Client: The target is methylated-DNA--protein-cysteine methyltransferase, a DNA repair protein, from Pseudomonadota. Its sequence is: MSETSTKTSEPCVYQYLASPLGKLTLVASDSALHSILWPDVLQTSKAMKKILALEPSKNHPVCSRTALQLNQYFRGERISFEIPLVLKGTAFQKEAWEVLMDIPYGCTLSYQEQAIRIGGKEKVRAVGRANGANPIPIIVPCHRVLGKFGALTGFAGGLKTKAYLLELESTR

The starting design is an 80-residue minibinder: SEEADRRLEAEADAFMDKVQDLFYDALDAGDADRMRYYIGRLKSLIERLEARPLEGSEDAALLRYQRRTFRKNLADLLAQ

In silico complex, binder last:
Amino acid sequence: MSETSTKTSEPCVYQYLASPLGKLTLVASDSALHSILWPDVLQTSKAMKKILALEPSKNHPVCSRTALQLNQYFRGERISFEIPLVLKGTAFQKEAWEVLMDIPYGCTLSYQEQAIRIGGKEKVRAVGRANGANPIPIIVPCHRVLGKFGALTGFAGGLKTKAYLLELESTR
Amino acid sequence: SEEADRRLEAEADAFMDKVQDLFYDALDAGDADRMRYYIGRLKSLIERLEARPLEGSEDAALLRYQRRTFRKNLADLLAQ
């Protein structure tokens, strides 16, 4: 008999977090964080409906631990996260996100440098799309990737959010 | 106005990498007129960004980032 928790995903809950960036939405299962959603980024009725169909929570252990660490990060008290993550995506997306996770706090890469690490600079557009599809921004730090000469474009949370995160990480 | 401010932010971000690429294309082609044109555009954007007030702006981090980055980029172009 196979285990009851085989290939099906665990049920998820959602939990809100007030932040300097606005109201974030945390989505987690019992074992891992699955998503961080930007305020108002969920403008499609289908995506919004899917999240709101989940069970709401105010004290889910993974969400609360994530909220604690995000609050510490926003206060400048934390430079790395210790949260179990589930990253669902194509093999290429996961490769792109793994490179993101290697970028240290306060450091940046260009999209071209990220593409080179994945297999070549011809992949720059695909890398940009993969970064935009990042399900767990901030913790998987897609904000740390910039245009070659500093352009912020391609950020799902908007230019203001990306600039905020970069400035936070540059101040001591 | 906020509407004009948003247009400037988007224009500046759209130009940040593009103007650098276009300048270096002009440098490779030996086209001094185009090089001067792109430096002038960068200076004009910096001037417009620096005229915006920072106080009380929800855009303050973005504005600081754009001012700093364009000044660095200008310095790099002038060093050519």

Where does it sit?

Consultant: Its first and third helices lie against a target loop around F149 to L152 and a target helix that includes L159 to E167. Every structure and binding effect here comes from computation rather than measurement.

Client: With that design as the baseline, do D17L and Q20W strengthen or weaken the complex?

Consultant: They are predicted to weaken it greatly. In the binder's first helix, D17 hydrogen-bonds to the target backbone from K148 to A151. Leucine's side chain cannot, and touches only A151. W20 rests on target F149 as Q20 does. The lost bonds are a likely cause, though neither edit is isolated.

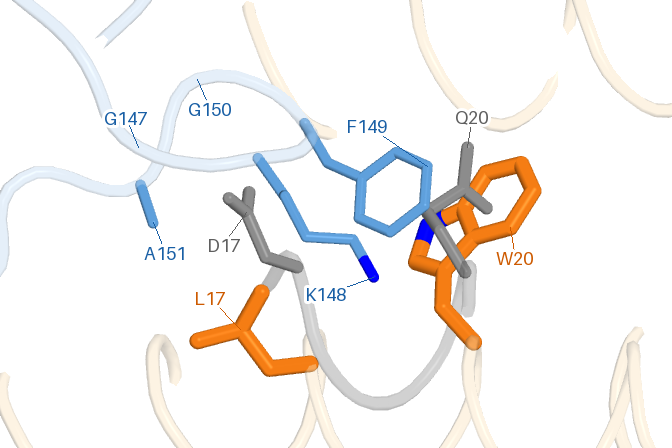
D17L and Q20W beside target G147 to A151, with old side chains gray, new ones orange and target residues blue. The close-ups each come from a single predicted structure, whose polar contacts are dashed; some don't hold up in repeat predictions, and the text doesn't count them.

Client: Should I prioritize D13Y, A61I and L62W?

Consultant: No, predicted binding falls steeply. Binder D13 bonds to the backbone of target L152 and T153, while A61 and L62 fit against the target helix. The variant has no reliable placement. Three larger side chains may crowd the interface.

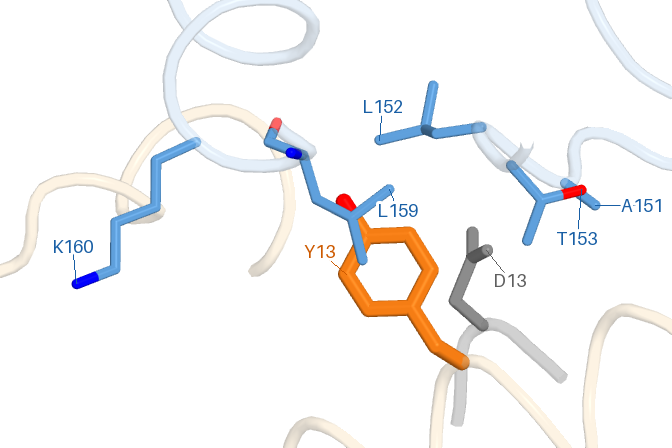
D13Y overlaid on the earlier pose, near target L152, T153 and L159.

Client: Are D13T and A61H good or bad news for binding?

Consultant: Bad news, by prediction. H61 adds a hydrogen bond to target E167, but T13 keeps none of the aspartate's contacts. That loss may outweigh the gain.

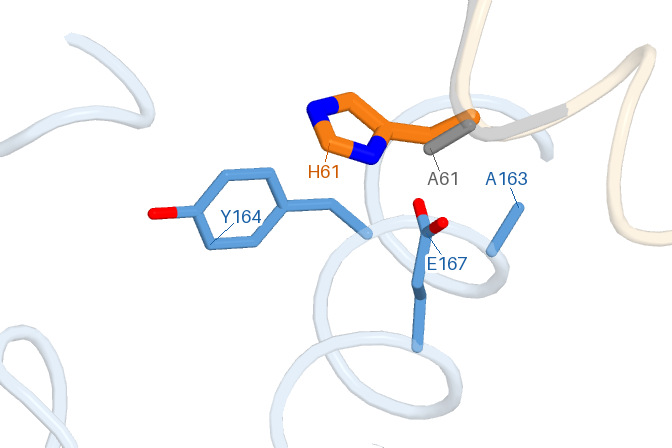
A61H with target A163, Y164 and E167.

Client: How does the round with D17S and L62F fare against the baseline?

Consultant: It fares worse in the model. F62 keeps leucine's contacts and also reaches target L152. The short S17, however, only grazes the target loop, which again suggests that D17's hydrogen bonds matter in this pose.

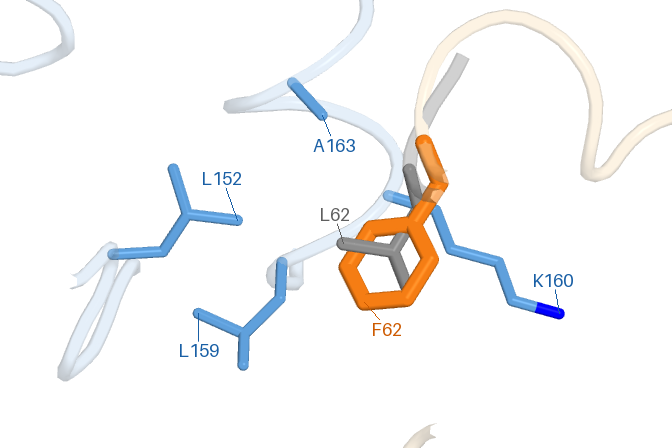
L62F among target L152, L159, K160 and A163.

Client: Do R64K and Y65M strengthen or weaken the complex?

Consultant: They weaken the modelled complex sharply. Binder R64 forms a salt bridge with target E167, and Y65 lies on L152 while bonding to the G150 backbone. Lysine keeps the charge, but methionine has neither ring nor hydroxyl. The variant's position is too uncertain to show which loss counts.

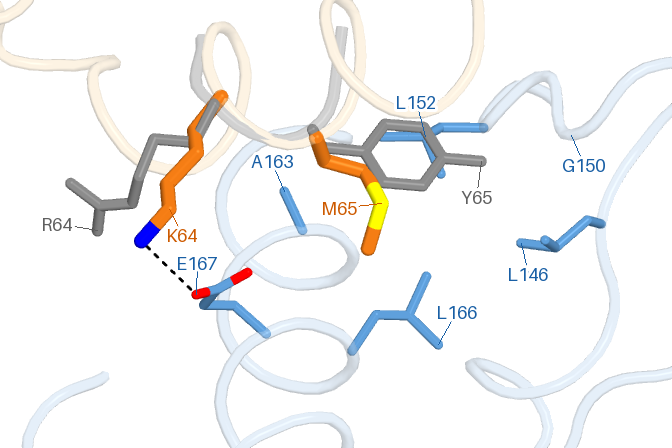
R64K and Y65M near target G150, L152 and E167.

Client: Does a binder with D13S, D17P and Y65Q deserve priority?

Consultant: No, expected binding drops a long way. All three original residues hydrogen-bond to the target loop's backbone, and no dependable pose emerges without them. Proline may also distort the binder's first helix.

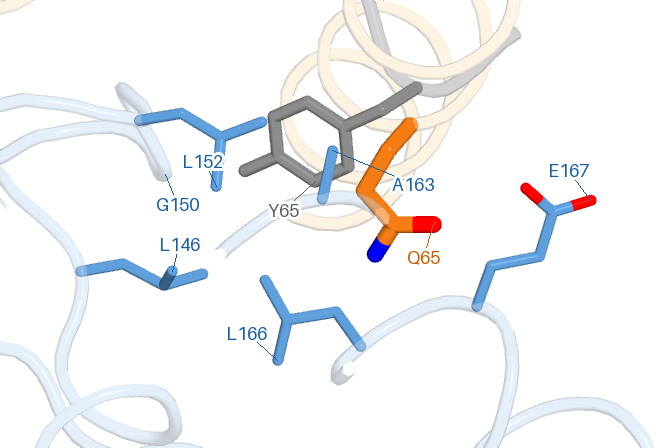
Y65Q near target G150, L152 and L166.

Client: What is the news on M16L, D59Y and L74Y?

Consultant: Very bad for predicted binding. Binder M16 lies along target F149 to A151, D59 pairs with K160, and L74 has no stable contact. Tyrosine at 59 removes the charge for that salt bridge, but the new contacts cannot be read reliably.

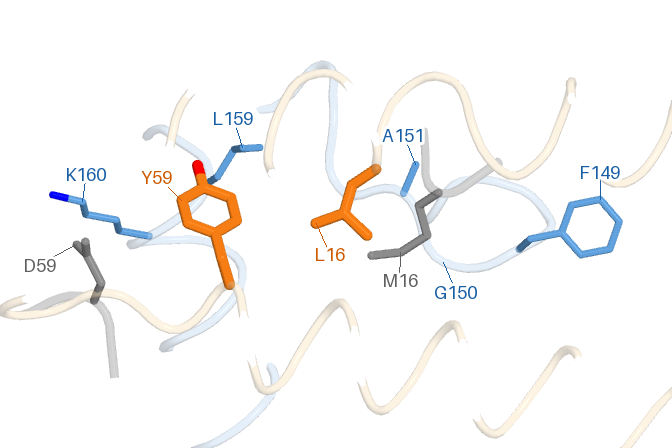
M16L and D59Y overlaid on the earlier pose, with target F149 to A151 and K160.

Client: How do Q20V and D59Y compare with the baseline?

Consultant: They fare far worse, with no trustworthy computed pose. D59 again loses its charge, which hints that pairing with target K160 matters. Yet valine replaces a residue touching F149 and suits helices poorly, so either edit could be responsible.

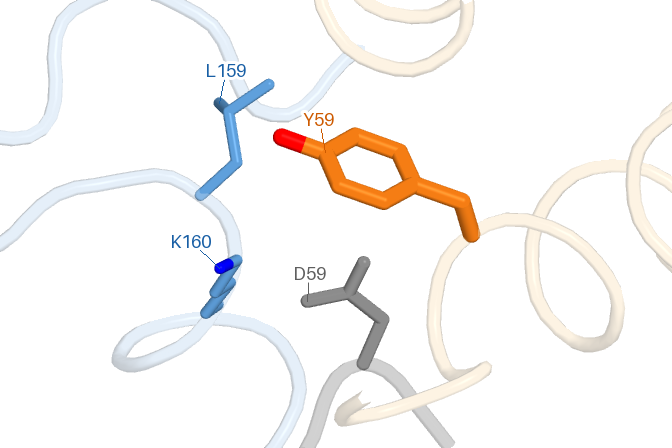
D59Y overlaid on the earlier pose, beside target L159 and K160.

Client: Do Q66Y and R67F make the complex stronger or weaker?

Consultant: Stronger, by prediction, and both enter the baseline. Neither original residue, in the binder's third helix, holds a steady target contact. Y66 now just brushes target L152 and L159, while F67 still has none.

The pose also shifts. Binder D13 trades its backbone bonds for a salt bridge with target K160, and Q20 takes over bonding to the L152 backbone. The benefit may come from this reseating, but cannot be assigned to either edit alone.

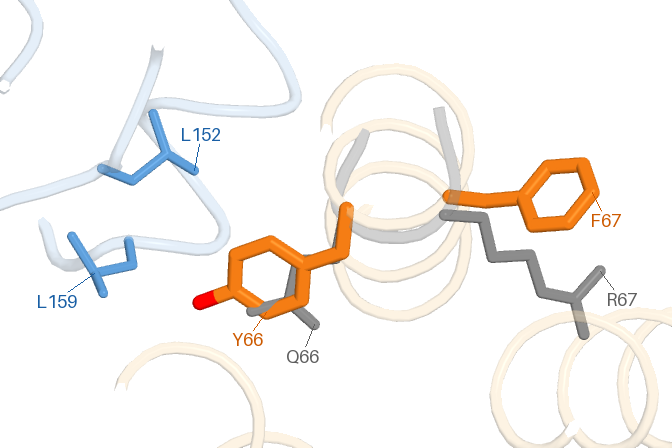
Q66Y and R67F with target L152 and L159.

Client: Should I prioritize adding Y24I and L62S?

Consultant: No, computed binding falls heavily, and the placement becomes uncertain. In this baseline, binder Y24 rests on target F149 and A151 and bonds to the F149 backbone, while L62 covers L159, K160 and A163. Isoleucine cannot supply that bond, and serine offers little nonpolar surface, so both patches probably suffer.

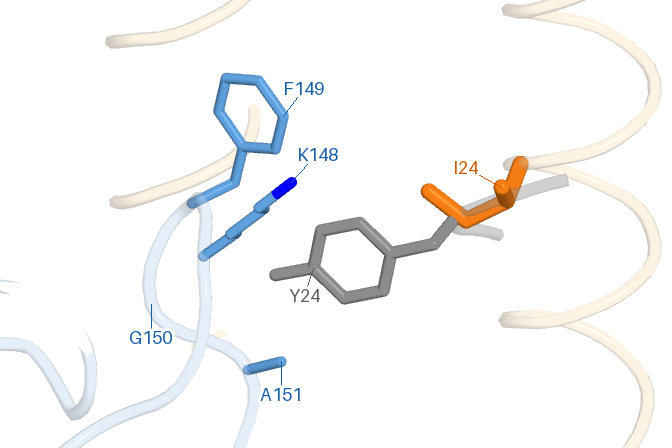
Y24I overlaid on the earlier pose, beside target K148 to A151.

Client: Is the round with Y24F, L62W and T69I good or bad news?

Consultant: Very bad news for modelled binding. F24 keeps the ring contacts but loses the hydrogen bond, W62 no longer meets target L159, and I69 touches G150 as threonine does. Binder Y66 gains a bond to the target's L152 backbone while Q20 loses its own. The missing hydroxyl and tryptophan's fit are both plausible causes.

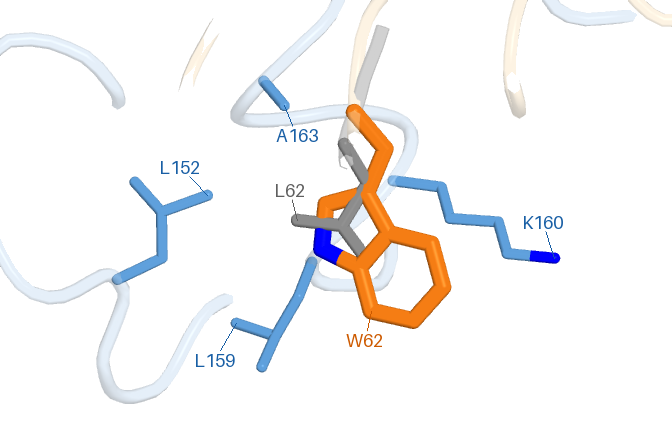
L62W near target L152, L159, K160 and A163.

Client: How does the variant with Y65M, T69M and N73I fare?

Consultant: Much worse in the predictions, with no clear pose. Binder Y65 and N73 bond to the backbone of target G150 and F149 respectively, and T69 sits against G150. Nonpolar replacements cannot make those bonds, which probably loosens the hold on the loop.

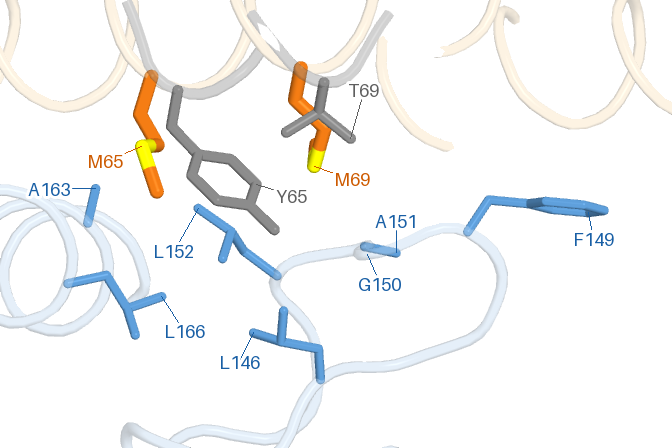
Y65M and T69M near target F149 to L152.

Client: Do Y65R and Y66E strengthen or weaken the complex?

Consultant: They are expected to weaken it severely. Binder Y65 lies against target L152 and L166, and Y66 skims L152 and L159. Charged side chains probably suit those leucines poorly, though no reliable pose confirms it.

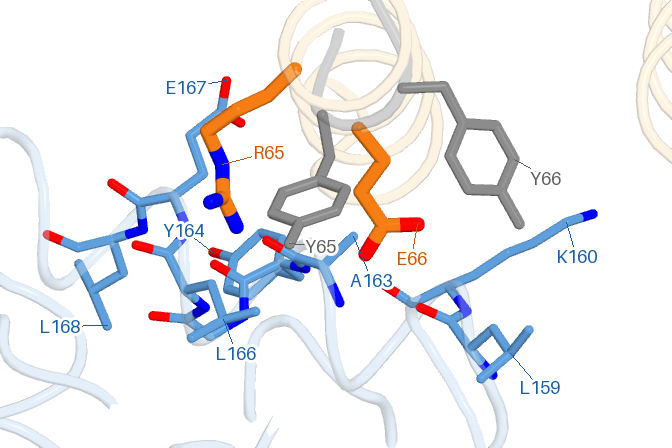
Y65R and Y66E overlaid on the earlier pose, near target L159, A163 and L166.

Client: Should P53G, E55D and L77K be a priority?

Consultant: Yes, predicted binding rises, and all three join the baseline. Positions 53 and 55 lie in a binder loop, and 77 is in its third helix. None steadily touches the target before or after, so the contacts do not explain the gain.

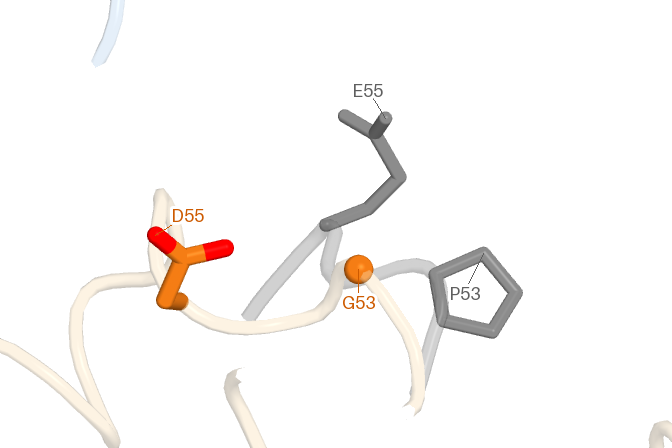
P53G and E55D, with no target residue near enough to draw.

Client: What news do D13Y, E58W and R64I bring?

Consultant: Very bad news for computed binding. Binder D13 and R64 lose their salt bridges with target K160 and E167, and E58 loses its hydrogen bond to T161. The binder lands elsewhere, with W58 against target residues including Y14, M48 and I51, Y13 on Q93, and I64 grazing S45 and A47. The charged residues may help specify the original site.

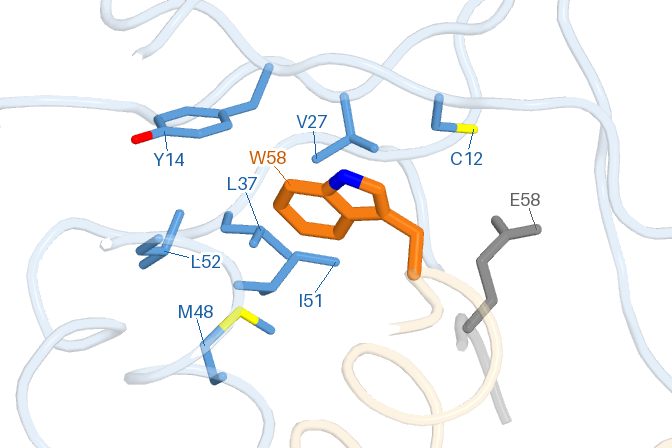
E58W with the old binder overlaid on the new pose, near target Y14, V27, M48 and I51.

Client: Which design is best overall?

Consultant: The one carrying P53G, E55D, Q66Y, R67F and L77K. It is predicted to bind far better than the start, and its interface is confidently modelled: SEEADRRLEAEADAFMDKVQDLFYDALDAGDADRMRYYIGRLKSLIERLEARGLDGSEDAALLRYYFRTFRKNLADKLAQ

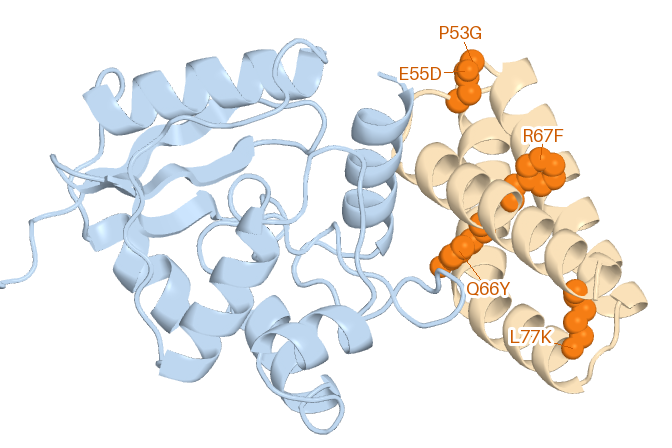
The whole final complex, with the target pale blue, the binder pale orange and side chains that differ from the start as orange spheres.

Client: What does this target want from a binder?

Consultant: The predictions favor hydrogen bonds to the target loop's backbone, from binder Q20 to L152, Y24 and N73 to F149, and Y65 to G150. The tyrosines also provide ring packing, supported by L27 on target F149 and T69 on G150. D17 grips this loop in the starting pose but is outside the final interface.

Along the target helix, they favor a medium-sized nonpolar residue at binder 62 and a small one at 61, surrounded by complementary charges. Binder D13 and D59 pair with target K160, R64 and R68 pair with E167, and E58 bonds to T161.

They disfavor removing those charges or hydrogen-bonding groups, replacing Y65, or putting tryptophan or serine at 62. Positions with no initial contact are worth exploring, since both gains arise there. Every round combines edits, so each single-position preference remains an inference.